# Side-chain recognition between a minibinder and an NlpC/P60 protein

The target was an NlpC/P60 domain-containing protein from Amycolatopsis.

Target sequence: MLSAVMVALFSGVAVQASAAPVDYEQVGDLAHTQYELGKPFVYGAAGPNSFDDSGLVKWCYAQFGVPLPRTATAQYTASRAIPDEQRRKGDLVFSGRSAVGIYYDNGDMVIPLPETGKVSLVTVKDTMTTRTLRR

Starting minibinder: VIDEEEDEDDEEDEEEEREKHRIAYMLQILKEEKKEVKGKNSELVRIIDRILKILRKEYRKFIEPLDNQ

Here is the predicted structure of the unmutated complex.
């Protein structure tokens, strides 16, 4: 009993039945911290020092034990659509299926952008859709 | 039949993401080249800036697409 649980935790395998719920708002706060730190945009990067858009999503969620695929299109498939009215900090915001950010607060999302060269905080547009990993 | 249609939609989305990534990669390379020539060749810097402006505009379309996609 104890050895099996300790091995699972030591090996990085989550014990799903006994784990506390993931606090998805902490994912949003972590993403916002990368913006505050001015982390650079780097194509193909997934943290901790630099990010592209889907790399930031993957990295932030991994810090809370939620593994995600590397690409935005695969992250789209891995998430579920929700109405914008139900959007919360940590949810994903997509433009089409090819670009993704992490919702923060006040209609803003965190997304690394090559045009600014860094993790940026930008207004969510009406053309974007909200998806979540929350159950 | 339905699986074939979903496969085609998935392939188009994956190609769109690859195109976005190609533009991001070109932006990255040109920004590094600009750093290397800044202060040494002002005409090349101006050319790079014009190309960067075009590529940033193209990348923006993936973030804020036009109404009729």
């Amino acid at each position: 009993m104890l050895s099996a649980v300790m091995v699972a935790l030591f090996s990085g395998v989550a014990v799903q039945a006994s784990a506390a719920p993931v606090d998805y708002e902490q994912v949003g706060d972590l993403a916002h911290t990368q913006y505050e730190l001015g982390k650079p945009f780097v194509y193909g990067a997934a943290g901790p020092n630099s990010f592209d858009d889907s790399g930031l999503v993957k990295w932030c969620y991994a810090q809370f034990g939620v593994p995600l695929p590397r690409t935005a299109t695969a992250q789209y498939t891995a998430s579920r659509a929700i109405p914008d009215e139900q959007r919360r900090k940590g949810d994903l915001v997509f433009s089409g299926r090819s670009a993704v950010g992490i919702y923060y607060d006040n209609g803003d999302m965190v997304i690394p952008l090559p045009e600014t060269g860094k993790v940026s905080l930008v207004t969510v547009k009406d053309t974007m859709t909200t998806r979540t990993l929350r159950r | 039949v339905i699986d074939e249609e979903e496969d085609e939609d998935d392939e188009e989305d994956e190609e769109e993401e690859r195109e976005k990534h190609r533009i991001a990669y070109m932006l990255q390379i040109l920004k590094e080249e600009k750093k290397e020539v800044k202060g040494k060749n002002s005409e090349l810097v101006r050319i790079i800036d014009r190309i960067l402006k075009i590529l940033r505009k193209e990348y923006r379309k993936f973030i804020e697409p036009l109404d009729n996609q």

All structures and effects on binding described here came from computational prediction, and none was measured in a laboratory.

## Contacts along the two helices

The first variant, I63L in the binder's second helix, left predicted binding essentially unchanged. I63 had rested against target L113 and formed a backbone hydrogen bond to target S95. Leucine, equally hydrophobic but differently branched, only grazed these residues and their neighbours, at no evident cost. The starting design remained the template, the best design so far and the basis for the next variant.

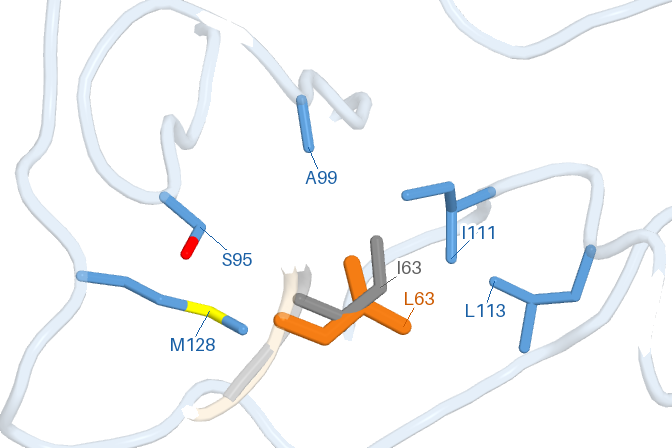
Binder substitution I63L, with the old side chain in gray, the new one in orange, and target S95, A99, I111, L113 and M128 in blue. Here and below, any dashes link polar atoms that lie close in one sampled model; the text goes by what most predictions agree on, which may be fewer bonds.

E14M+E17P+L27F, all in the first helix, gave a much poorer predicted binder that could not be placed reliably on the target. Binder E14 had only brushed target T73, and L27 had leaned on target P114. Binder E17 had lain against target T71, A72, T73 and S98, hydrogen bonding to the backbone of A72 and T73 and to the T73 side chain. Proline cannot reproduce those bonds and tends to disrupt helices, making it a plausible but unproven cause.

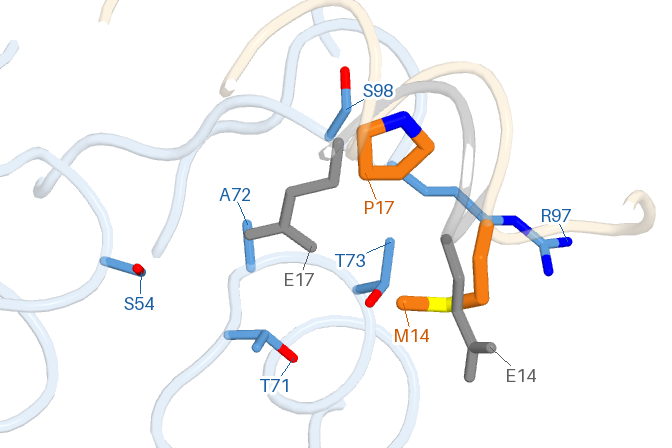
E17P and E14M, with the variant laid onto the earlier design's pose, near target T71, A72, T73 and S98.

With H21N in the first helix, predicted binding was improved, and this variant became the template. Asparagine lay against target Y43, as histidine had, while new contacts joined binder K20 to target A99 and binder L66 to target T127. The smaller polar side chain may have let the binder settle more closely.

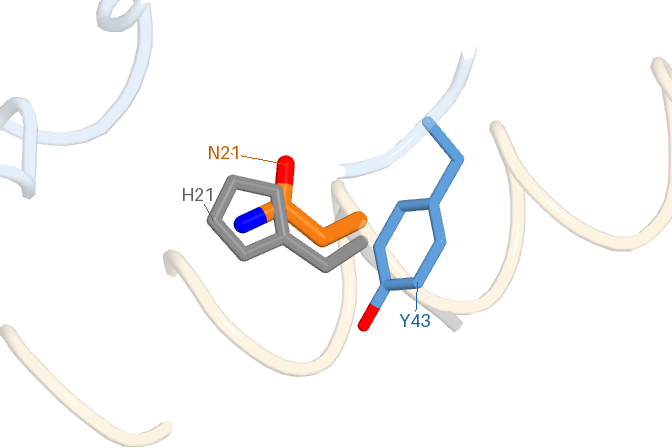
H21N beside target Y43.

Predicted binding was sharply reduced by D13N+A24M, also in the first helix. Binder D13 had formed a salt bridge with target R97, and the methyl group of A24 had sat against target F41 and P114. The variant had no dependable bound arrangement. Either the lost charge or crowding by the longer methionine could have been responsible.

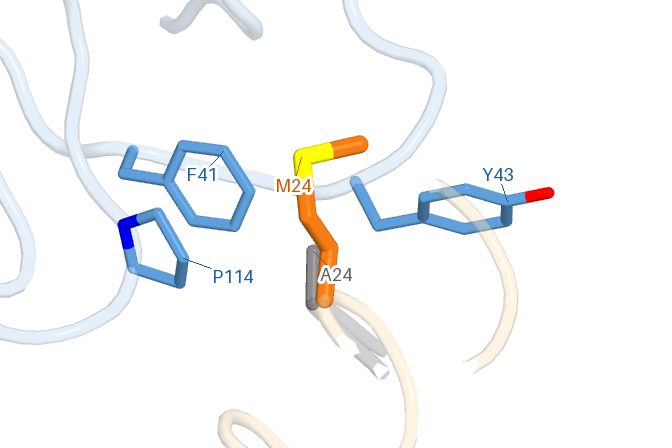
A24M among target F41, Y43 and P114.

D13A alone made little difference to predicted binding and was not kept. Alanine still touched target R97 without the salt bridge, and in the binder's terminal loop D67 replaced L66 against target T127. The charge at position 13 thus appeared dispensable, which shifted suspicion for the preceding result toward A24M.

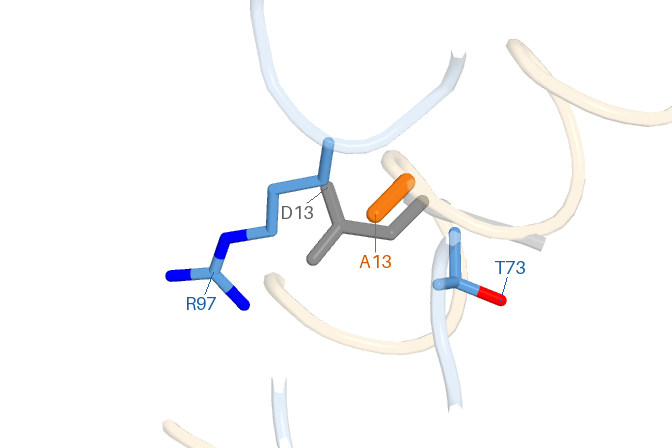
D13A near target T73 and R97.

The variant D13N+E17S+L66G was a far poorer predicted binder. N13 stayed against target R97, but S17 retained only the contact with target S98, and G66 in the loop lost target T127. New interactions of binder D10 with target R97 and binder E14 with target T73 did not compensate. Since D13A had shed both the salt bridge and the L66 contact harmlessly, the likeliest explanation was that serine was too short to make the glutamate's hydrogen bonds.

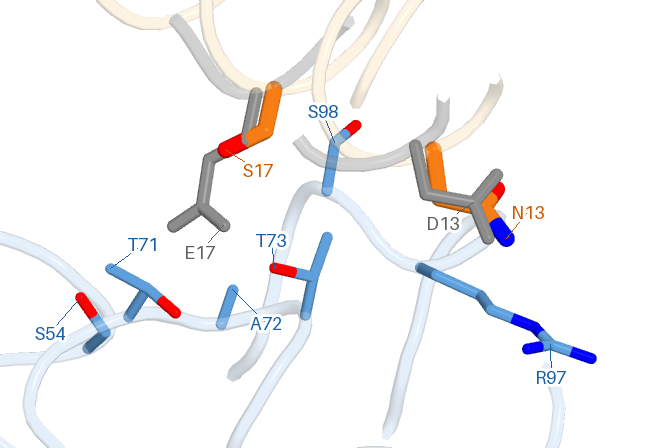
E17S and D13N with target T71, A72, T73, R97 and S98.

## Polar side chains of the loop and helices

E64L, in the loop after the second helix, left predicted binding about the same, and the template stood. Leucine lay against target K125 as glutamate had, while binder L66 lost its contact with target T127. A lysine offers a hydrocarbon stem as well as a charge, which may explain why either partner was acceptable.

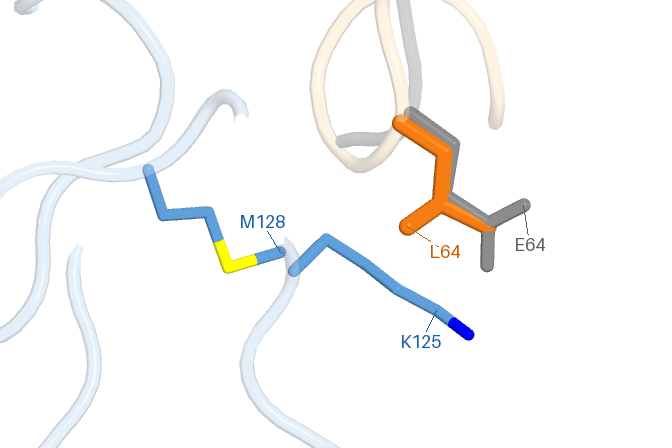
E64L beside target K125 and M128.

A large reduction in predicted binding followed E17I+Y25M+Q28F in the first helix, and no credible complex emerged. Isoleucine removed the hydrogen-bonding carboxylate at position 17. Methionine replaced an aromatic ring that had rested on target Y43. Phenylalanine replaced a glutamine that had touched target V42 and hydrogen bonded to the Y43 backbone. Any of these losses could have mattered, and their shares could not be separated.

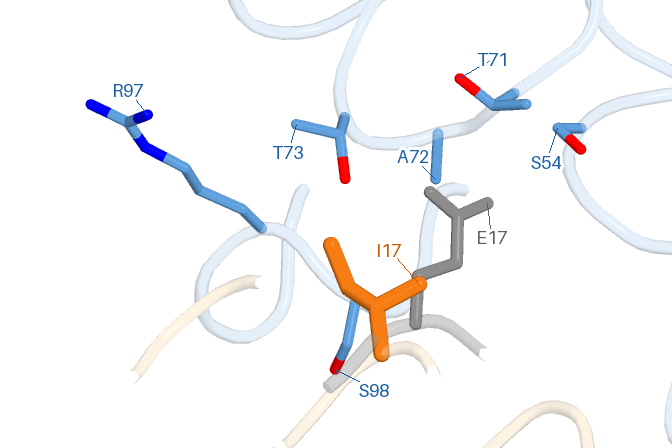
E17I facing target T71, A72, T73 and S98.

E17D+R60Q likewise produced a much poorer predicted binder, with no reliable placement. Aspartate preserved the charge of binder E17 but was one methylene shorter, perhaps too short to reach the backbone of target A72 and T73. In the second helix, glutamine removed the positive charge with which R60 had paired with target E115.

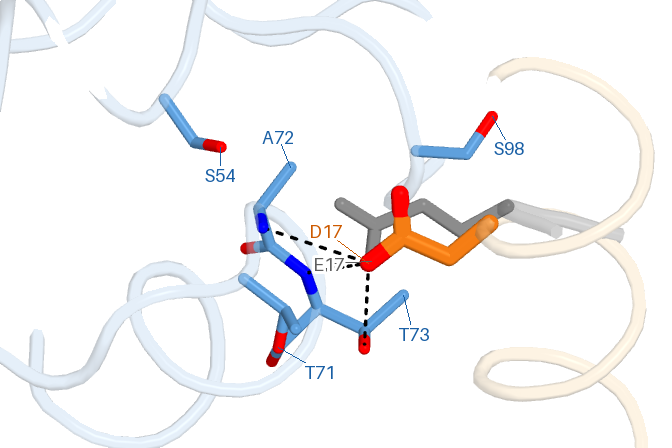
E17D near target S54, T71, A72, T73 and S98.

The single substitution R60I reduced predicted binding. The salt bridge to target E115 disappeared, and isoleucine found no lasting contact in its place, suggesting that this acidic site favored a long, positive partner. The reduction was smaller than with E17D+R60Q, which hinted that E17D had contributed there, although the replacements at position 60 differed.

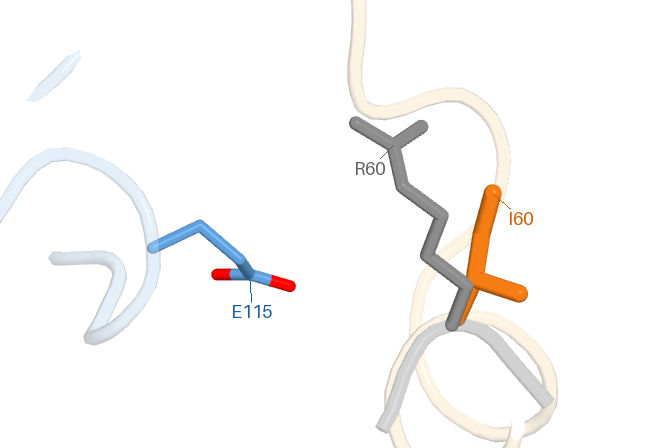
R60I opposite target E115.

## Around the target's P114 loop

K31R, in the first helix, yielded a better predicted binder and was carried forward. Lysine had hydrogen bonded to the backbone of target P114 and E115, whereas arginine bonded to that of target T116. Its longer side chain and broad guanidinium group may have suited the loop's carbonyl oxygens better, although the shifted bond alone did not establish why.

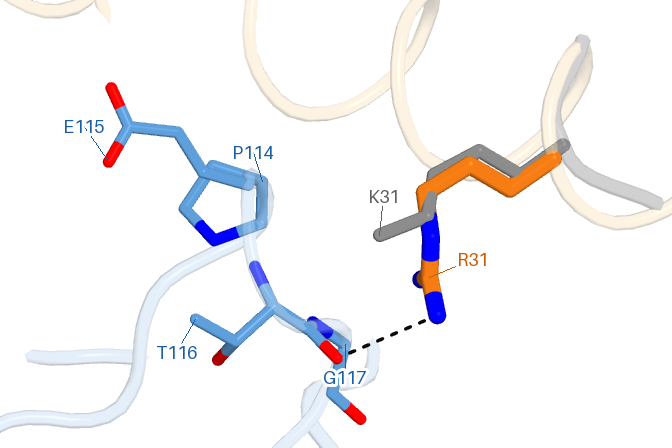
K31R alongside target P114, E115, T116 and G117.

On this new template, A24I greatly reduced predicted binding. Alanine had fitted against target F41 and P114, but with isoleucine the binder could no longer be positioned with confidence. Those hydrophobic neighbours might have seemed to invite a larger nonpolar group. This isolated substitution, consistent with the earlier variant containing A24M, implied instead that the first helix approached too closely to leave room.

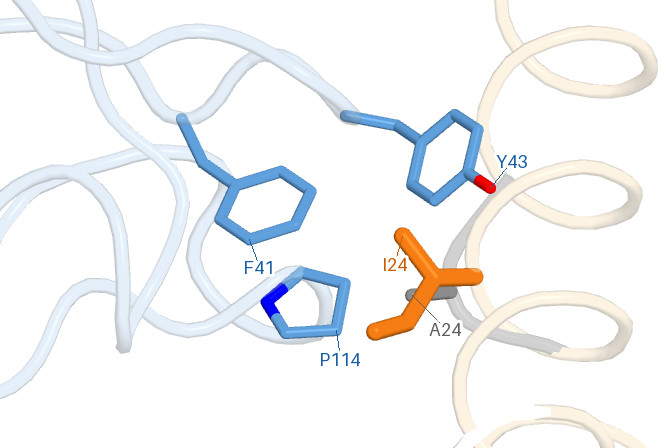
A24I with target F41, Y43 and P114.

Predicted binding was improved by R56T+I63L in the second helix, and both substitutions entered the template. T56 lay against target E115 as arginine had, and L63 kept the backbone hydrogen bond to target S95. Elsewhere, binder Q28 gained a contact with target V42, and the hydrogen bond from R31 moved from the backbone of target T116 to that of P114. These small shifts did not clearly explain the gain. I63L had been neutral by itself, but on an earlier template, so R56T could not be given sole credit.

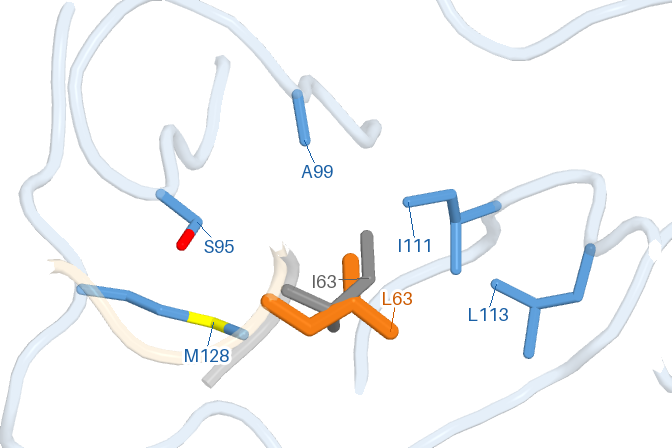
I63L amid target S95, A99, I111, L113 and M128.

## The terminal loop and the interface margins

P65V had no appreciable effect on predicted binding and was not retained. Proline in the binder's loop had rested on target S95 and T127, whereas valine only skimmed S95, G96 and T127. Neither that packing nor the rigidity of the proline ring seemed essential.

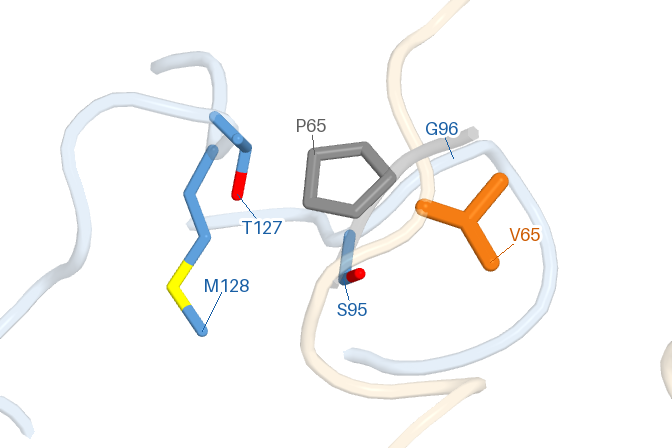
P65V near target S95, G96, T127 and M128.

With D13E+R31M, predicted binding was again about level, leaving the template as it was. E13 touched target R97 without forming a salt bridge. Methionine gave up the arginine's hydrogen bond to the target P114 backbone and made only glancing contact from P114 to G117. The contacts did not explain this tolerance, which cautioned against treating a hydrogen bond from position 31 as a requirement.

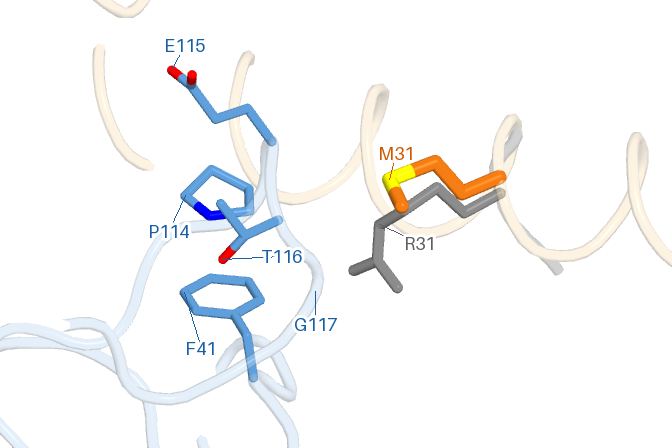
R31M beside target F41, P114, E115, T116 and G117.

E64G was neither a better nor a poorer predicted binder, and it too was set aside. In this template, the backbone of E64 had hydrogen bonded to target S95. Glycine made no persistent contact, while binder D67 gained a salt bridge with target K125. The loop appeared able to trade one interaction for another.

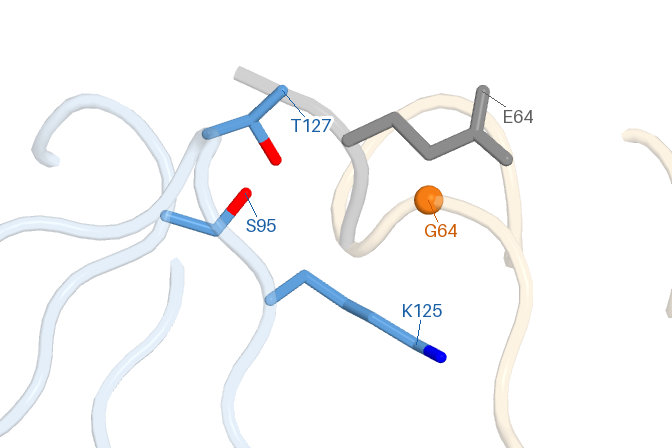
E64G with target S95, K125 and T127.

## Packing near target P114 and S95 to S98

D13A+L27I+K53Y gave a better predicted binder and became the template. In the first helix, A13 kept contact with target R97 without the salt bridge, and I27 rested on target P114 as leucine had. Position 53 in the second helix had no stable contact with the target before or after. Binder R31 switched its hydrogen bond from the backbone of target P114 back to that of T116. D13A had earlier been neutral, so a better fit of isoleucine or an effect of tyrosine within the binder was conceivable, but neither was isolated.

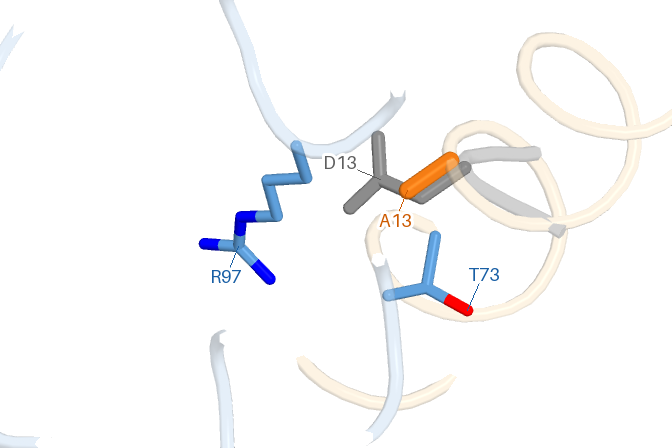
D13A facing target T73 and R97.

Predicted binding was much reduced with A13E+A24G+Y59A. E13 still touched target R97, but G24 scarcely reached target F41 and P114. In the second helix, A59 lost the tyrosine's packing against target P114 and only brushed E115. Binder R60 also lost its salt bridge to target E115, although L63 gained contact with target L113. Stripping side-chain surface from around P114 was the probable cause, perhaps compounded by glycine's weak helix propensity, but the two truncations were not tested separately.

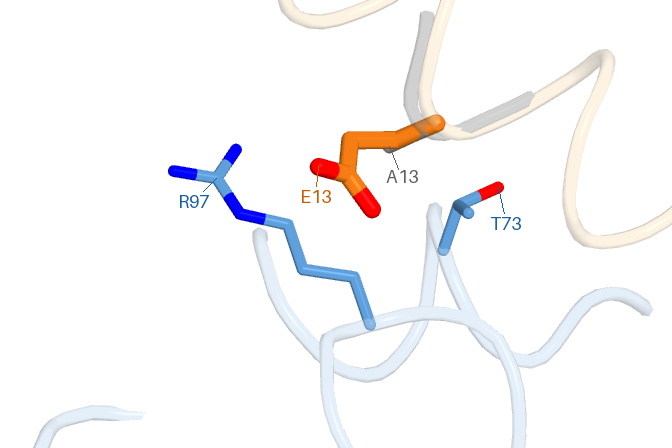
A13E near target T73 and R97.

F62L, in the second helix, made a poorer predicted binder. F62 had formed a backbone hydrogen bond to target S95, whereas leucine only grazed target S95 and S98, and binder E16 lost its contact with S98. Because leucine has the same backbone groups, the aromatic ring presumably helped to hold this region in position.

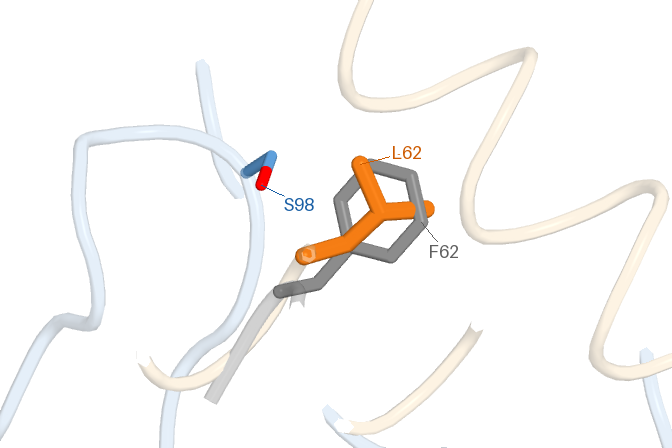
F62L beside target S98.

## The interface as a whole

The best design overall carried D13A+H21N+L27I+K31R+K53Y+R56T+I63L. It was a far better predicted binder than the starting design, and its interface was modelled with confidence.

Final sequence: VIDEEEDEDDEEAEEEEREKNRIAYMIQILREEKKEVKGKNSELVRIIDRILYILTKEYRKFLEPLDNQ

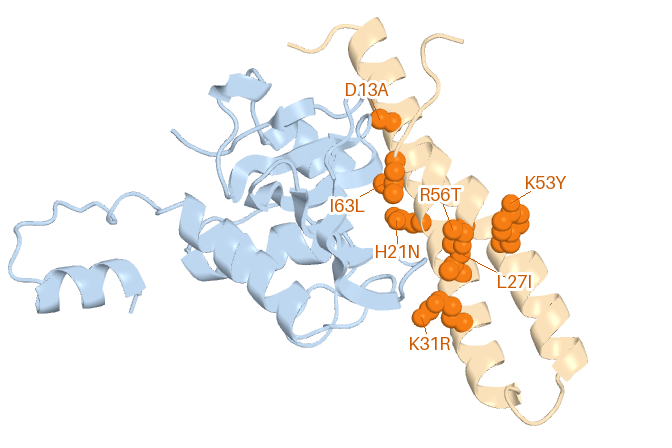
The whole final complex, with the target in pale blue, the binder in pale orange, and side chains that differ from the start as orange spheres.

The predictions favored a binder with polar anchors around a closely fitted nonpolar patch. On the first helix, glutamate at 17 hydrogen bonded to target A72 and T73. Every variant that replaced it was a much poorer predicted binder, though each carried other substitutions too. Binder K20 paired with target D53 but was never varied. On the second helix, arginine at 60 was preferred opposite target E115, and phenylalanine over leucine at 62, near target S95.

Against target F41 and P114, the predictions favored alanine at binder position 24, with I27 and Y59 also covering the proline. Target Y43 was met by binder N21, which was preferred to histidine, and by Y25 and Q28, which were not tested individually. Arginine was favored over lysine at 31, although methionine was tolerated there alongside D13E. Binder positions 13, 64 and 65 were permissive, and 63 accepted either isoleucine or leucine. The changes to avoid, by these predictions, were adding bulk at 24, thinning the packing around target P114, shortening or neutralizing E17, and removing the charge at 60 or the ring at 62.